# Editing a helical minibinder against a lipocalin-like protein

The starting design is a 94-residue minibinder that rests two of its helices against a lipocalin-like domain-containing protein from Flavobacteriaceae. Every structure and outcome here is computed rather than measured, so any effect on binding may be mistaken.

Target sequence: MRPLYTLILCLALFGCKDKIVKSDLNFITGYWEIEKVTLPDGSKKEYPVNTSIDYMEVNNLMGFRKKVQPKFNGTYDTSNDAELFTIYERDGVFFMNYKTELSEWQEKIVSLSKNNLSLKSEDNITYHYKRFEPININ

Starting binder: NPELEKKRKKRKAIIKLVIKLVEMQLLKSESEEAKKRLREIKAELEELLEKISDENISEEEVEEIRKKEKKYRKQAFEIAEADEARAKAKAAQQ

Folding the sequences together gives this model.
Amino acid sequence: MRPLYTLILCLALFGCKDKIVKSDLNFITGYWEIEKVTLPDGSKKEYPVNTSIDYMEVNNLMGFRKKVQPKFNGTYDTSNDAELFTIYERDGVFFMNYKTELSEWQEKIVSLSKNNLSLKSEDNITYHYKRFEPININ
Amino acid sequence: NPELEKKRKKRKAIIKLVIKLVEMQLLKSESEEAKKRLREIKAELEELLEKISDENISEEEVEEIRKKEKKYRKQAFEIAEADEARAKAKAAQQ
């Protein structure tokens, strides 16, 4: 039984190894730029640098998410509306639950670290974000 | 020199951000003249990005790149302002 079986087992473990604990949820606060998506069939699509930036805050399992647009003059435009969410745990997995007056949806937190965030939609699309550090260009 | 490396990394990050902003403006712009100018600015910024990515770069070169980046960013800003004004004028007539 060759290194191939060992490699396959290691890859499967990597896919399941990112255990998120409640204290890790503080990493969600900050700015996030989408890097790529994983489609339901497992294929990956890389995003160009043209995607907007998400700003998120989390405090005590509650938070909000809004779009942020850097500008050439060094300022950052924000949307007028924020999406409010709550975080809950089910079977050792954390979910972000969004609710408006008209709809409710959730995203599974697939991985979370200081610089990486992956969220899975109900349609089984996984959005992979990299932390964006705001830059004082002036 | 740690201070020079800090300046280099900061300028590199700024150039990457400005390239991203130019690319976003290219997708939004409806003016072929603006798009042509933005593609030229992008090419210049990409050349600066390559130069600033050399860890052996001199302090004089980092300063020269800083001045050029600021110039190209101002040009891109003026194009973006013109695009926005044009879009607002078109929307108001509908």

On binder helix 1, I14 lies against target I135 and I137, L17 meets target P70, and K20 forms a salt bridge with target E33. Binder L21 covers target P70, K71 and F72, while M24 reaches target N50. The target's F72, an aromatic loop residue, is also surrounded by binder V22 and by R73, A76, F77 and A80 from helix 3.

Each variant carries one edit to the template, meaning the best design so far, which at first is the starting binder.

## Around target F72

V22S, on helix 1, gives a better predicted binder and becomes the template. Valine lies against target F72, whereas the smaller, polar serine only grazes it. Elsewhere, binder K20 gains a hydrogen bond to the backbone of target P48 and binder M24 gains target S52 and P70, while binder I14, L17 and L21 give up some packing. Less bulk beside F72 may let the helix settle differently.

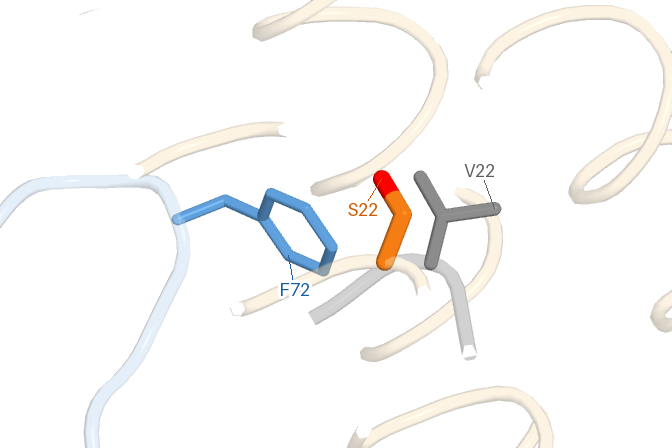
V22S beside target F72, with the old side chain in gray, the new one in orange and the target in blue. In every panel, a dashed line is a polar contact in that particular model; the discussion ignores those that don't recur across predictions.

F77G, on helix 3, is expected to be a weaker binder. Phenylalanine touches target F72 and N73, but glycine hardly reaches F72, and the new contacts of binder K20 and M24 disappear. Besides removing the side chain, glycine may loosen the helix.

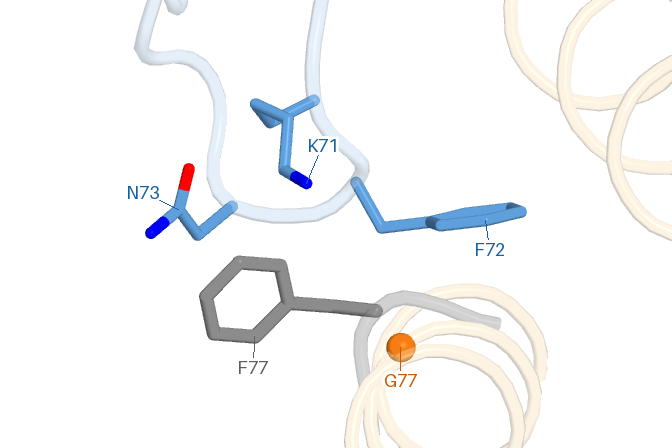
F77G with target K71, F72 and N73.

With Q25A, on helix 1, the variant is a poorer predicted binder. Both glutamine and alanine touch target F72, so the local contact does not explain the result. Binder I14, L17 and L21 gain some packing, but K20 loses its bond to target P48 and M24 leaves target S52 and P70, suggesting a less favorable seating.

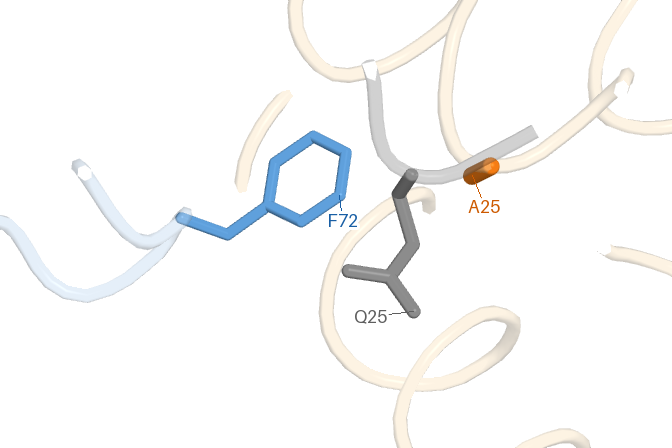
Q25A next to target F72.

## The edges near target Q69 and N73

K28D, further along helix 1, makes a far poorer predicted binder. Lysine lies along target T51 and hydrogen-bonds to target Q69; aspartate keeps no lasting contact. Binder M24 also comes away from target N50 and S52. The short, acidic side chain probably cannot replace either lysine's reach or its hydrogen-bond donor.

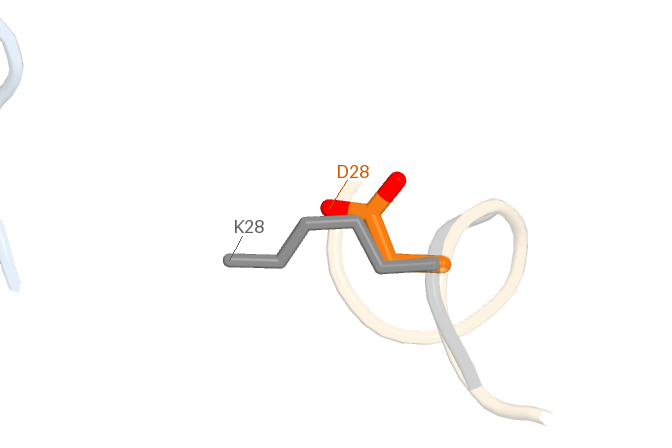
K28D, with the old binder overlaid on the new pose and no target residue near enough to draw.

The F77E variant is expected to be a stronger binder, and the template now carries V22S and F77E. Glutamate keeps the contact with target F72 but drops N73, and a salt bridge between binder E81 and target K71 is lost. These losses do not explain the gain. One possibility is that glutamate suits a partly exposed site while supporting the helix better than glycine does.

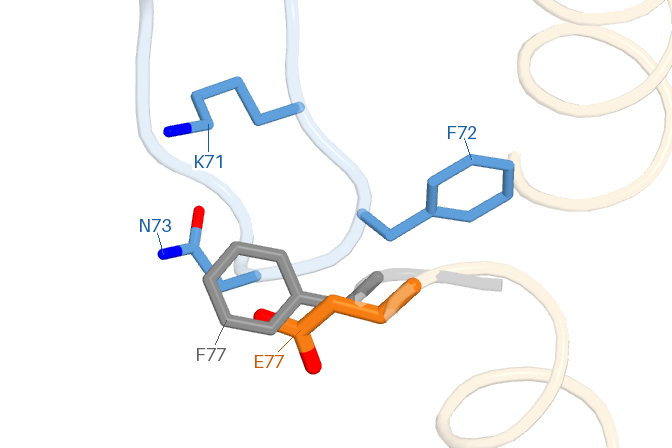
F77E with target K71, F72 and N73.

## Helix 1 across target I137, P70 and N50

I14F yields a poorer predicted binder. In the template, isoleucine touches target I137, and phenylalanine extends this to I135. However, binder R73 trades its packing against target I137 for a hydrogen bond to the F72 backbone, and binder M24 loses target N50 and S52. The larger ring may win its local contact by displacing other parts of the interface.

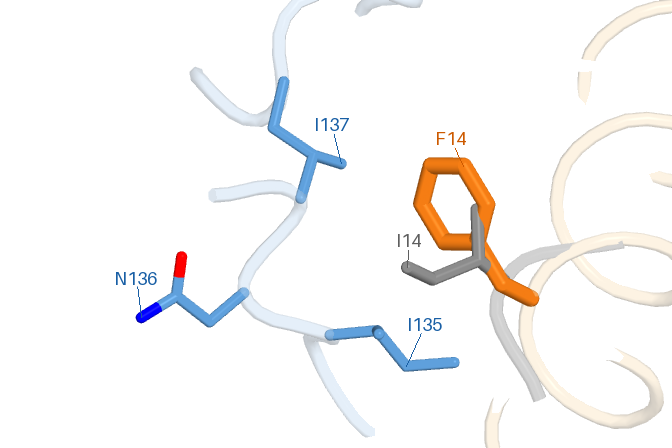
I14F beside target I135, N136 and I137.

A weaker binder is expected from L21I. Leucine sits on target P70 and F72, and isoleucine keeps both while adding K71. Yet binder M24 loses target N50 and S52, and binder Q25 leaves F72. The two side chains are the same size, so branching next to the backbone is a plausible cause of the shift.

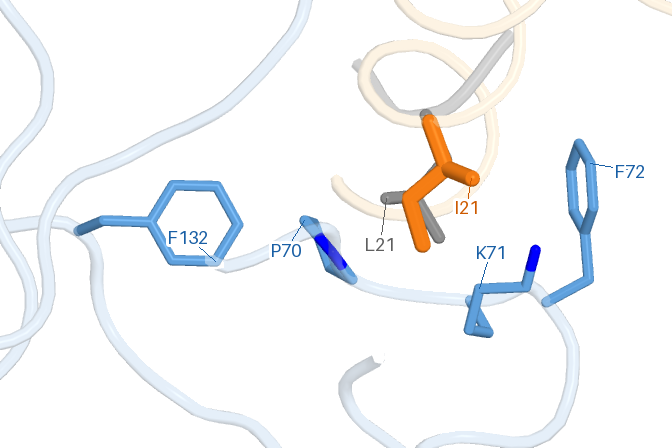
L21I among target P70, K71, F72 and F132.

M24V is a poorer predicted binder than the template. Methionine spans target V49, N50, S52 and P70, while valine reaches only V49, N50 and T51. Binder K10, I14 and L17 gain contacts, but K20 loses its bond to target P48. Valine seems too short to bridge the target's N50 loop and the strand bearing P70.

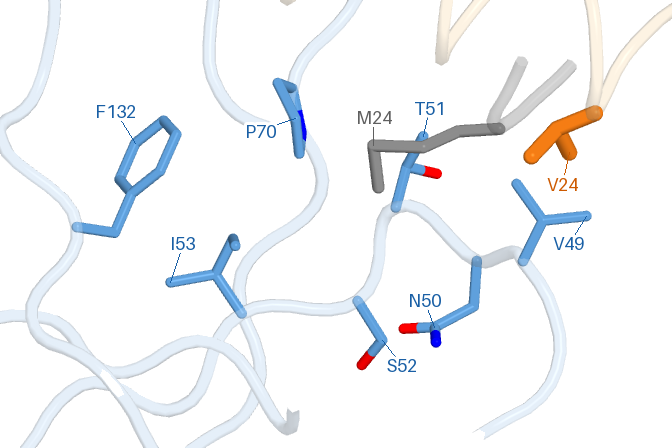
M24V with target V49 through I53, P70 and F132.

With L21E, the design is expected to be a much weaker binder. Glutamate retains target F72 but loses P70, and binder K20 and M24 both lose contacts with the target loop from P48 to S52. Burying a charge against proline and phenylalanine is likely to be costly.

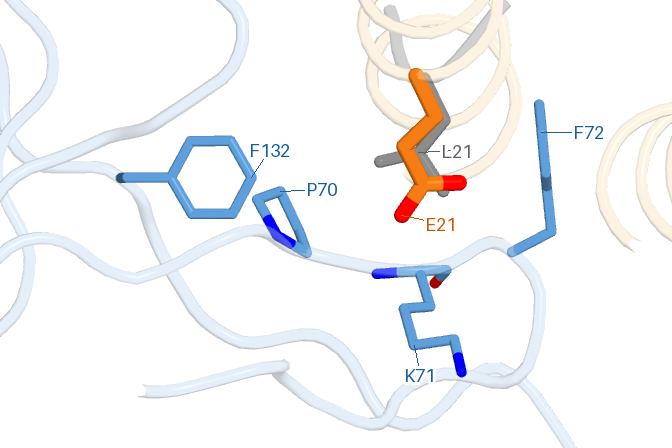
L21E among target P70, K71, F72 and F132.

## Helix 3 beside target N73

E77H produces a far poorer predicted binder. Histidine keeps target F72 and adds N73, while binder K20 loses its bond to target P48 and binder M24 exchanges target S52 and P70 for T51. Both rings tried here, phenylalanine and histidine, touch N73 and trail glutamate. That hints at a poor site for rings, though the size of this drop is not clear from the contacts.

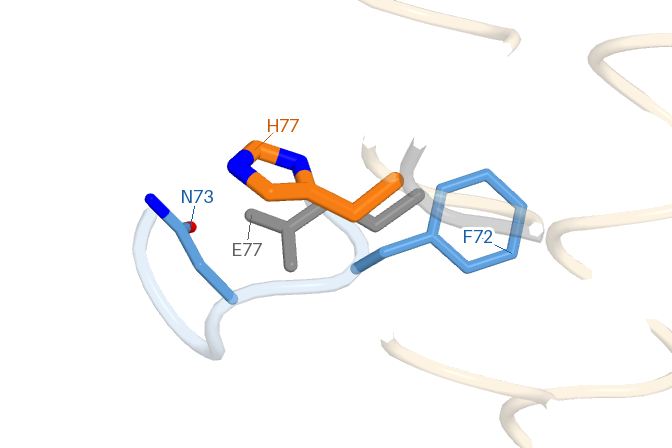
E77H next to target F72 and N73.

## Target E33 and the loop from P48 to S52

K20Y is expected to be a far weaker binder. Lysine pairs with target E33 and donates a hydrogen bond to the P48 backbone, although it lies near the like charge of target K130. Tyrosine replaces these with a hydrogen bond to the target N50 backbone, and binder M24 slips off S52 and P70. The lost charge pair probably outweighs any relief from repulsion.

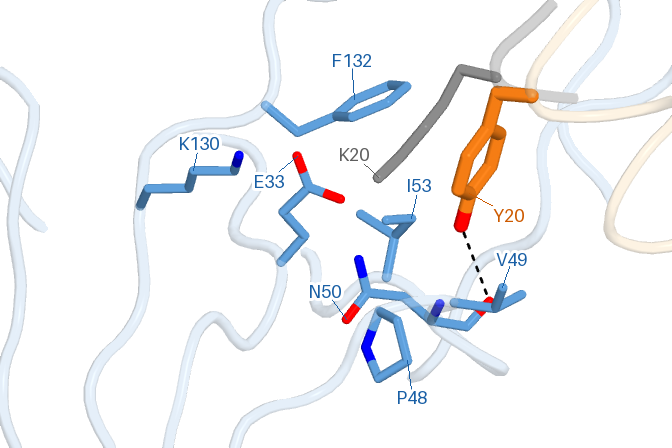
K20Y with surrounding target residues, including E33, P48, N50 and K130.

The L27P variant is a much poorer predicted binder. Leucine covers target V49, N50 and T51, whereas proline holds no consistent contact. Proline also lacks the backbone amide hydrogen that a helix uses, so it may distort helix 1, which would fit the contacts lost by binder K20, M24 and Q25.

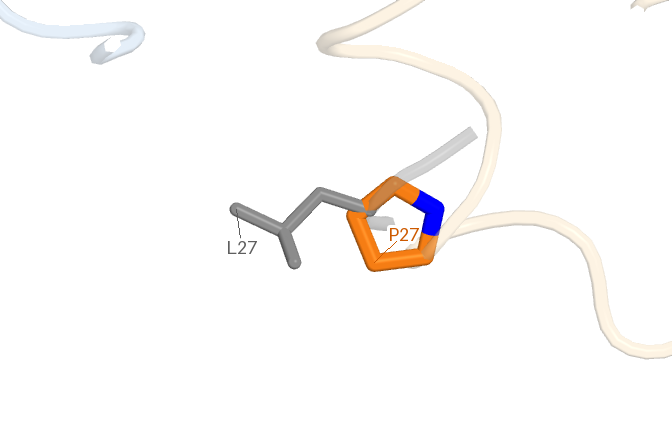
L27P, with the old binder superimposed on the new pose and no target residue within drawing distance.

## The patch at target F132, I135 and I137

L17A, on helix 1, leaves predicted binding about the same, and the template is kept. Leucine touches target F132 and I135; alanine keeps only I135. Binder L21 now reaches I135 too, perhaps making up for the loss.

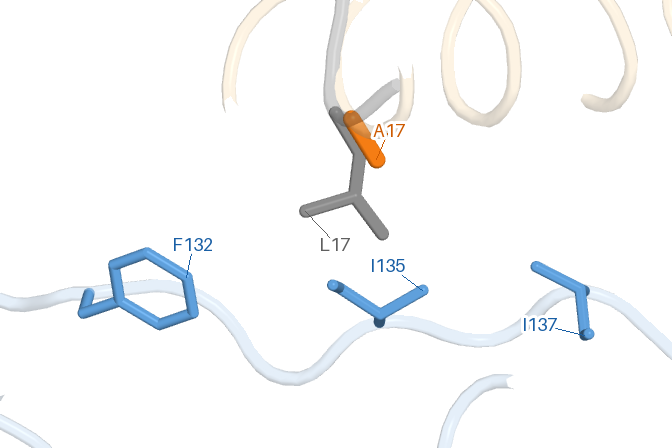
L17A facing target F132, I135 and I137.

L17Y is a better predicted binder and joins V22S and F77E in the template. Tyrosine keeps target F132 and I135, adds I137 and hydrogen-bonds to the backbone of target K71. Binder L21 gains K71 as well, while binder Q25 leaves F72. The ring appears to fill the nonpolar patch while its hydroxyl ties into the neighboring strand. A position that tolerates alanine can thus still have something to offer.

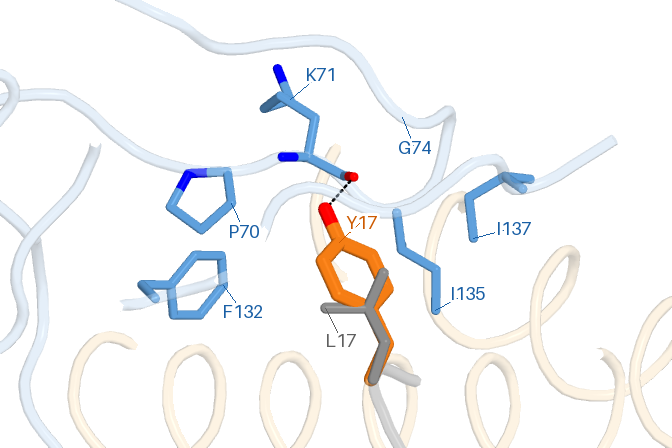
L17Y with target P70, K71, G74, F132, I135 and I137.

## The target loops at F72 and V49

With E77T, the variant is an equally good predicted binder, or nearly so, and E77 stays in the template. Threonine only brushes target F72, where glutamate packs against it, and binder Y17 gains F72 while losing target I137. Neither a negative charge nor close packing seems essential at position 77.

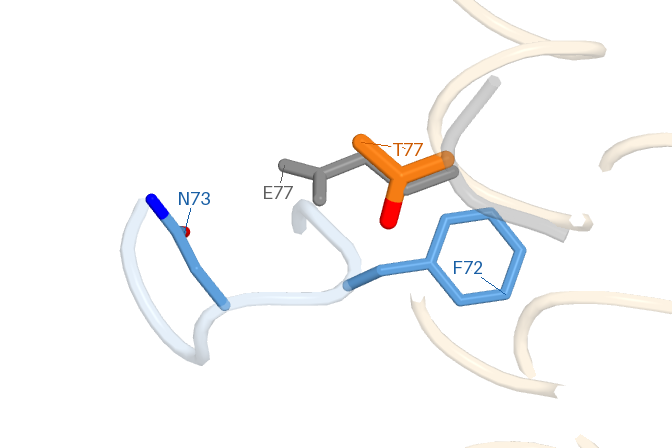
E77T beside target F72 and N73.

L27T is expected to be a weaker binder. Of leucine's partners, target V49, N50 and T51, threonine keeps only T51. Binder M24 gains target I53, but binder K20 loses its bond to P48. A short, polar side chain apparently covers too little of this loop, though it costs less than proline does.

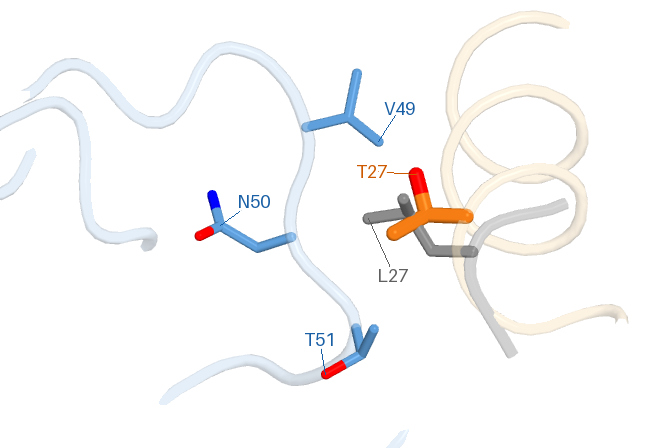
L27T against target V49, N50 and T51.

M24Y gives a far poorer predicted binder. Tyrosine keeps target V49 and makes a hydrogen bond to E33, but gives up methionine's contacts with N50, S52 and P70. Binder K20 also loses its bond to target P48. The rigid ring probably cannot follow the surface as a flexible methionine can.

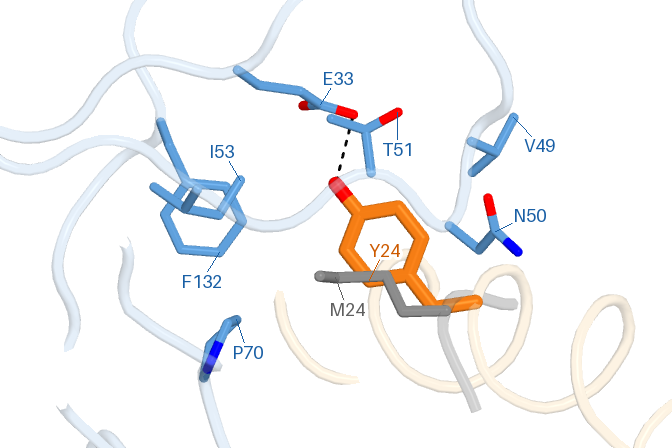
M24Y with nearby target residues, including E33, V49, N50 and P70.

## The whole interface

The best design carries V22S, F77E and L17Y. It is a far better predicted binder than the starting design, and its interface is modelled with confidence.

Final binder: NPELEKKRKKRKAIIKYVIKLSEMQLLKSESEEAKKRLREIKAELEELLEKISDENISEEEVEEIRKKEKKYRKQAEEIAEADEARAKAKAAQQ

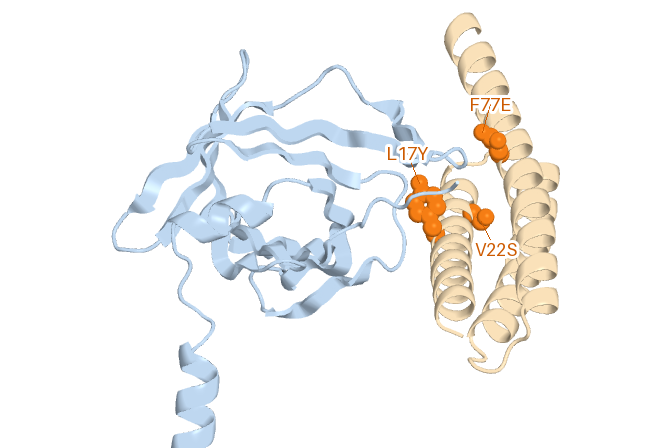
The final complex, with the target in pale blue, the binder in pale orange and the side chains changed by L17Y, V22S and F77E as orange spheres.

Against this target, the predictions favor a helix 1 that combines nonpolar packing with well-placed polar anchors. Binder position 17 does best with tyrosine, covering target F132, I135 and I137 and bonding to the K71 backbone, with isoleucine at 14 alongside. Leucine at 21 suits target P70 and F72, flexible methionine at 24 bridges the N50 loop and P70, and leucine at 27 covers V49 through T51. Lysines at 20 and 28 supply the anchors, the first to target E33 and P48 and the second to Q69.

Around target F72, which helix 3 helps enclose, the predictions favor serine over valine at binder position 22, glutamine over alanine at 25, and glutamate or threonine at 77. They disfavor acidic residues at 21 and 28, rings at 14, 20, 24 and 77, branching near the backbone at 21, 24 and 27, and the helix breakers proline at 27 and glycine at 77. Poorer predicted binders repeatedly loosen the hold of binder K20 or M24 on the target loop from P48 to S52, so a new local contact looks most promising when that hold survives.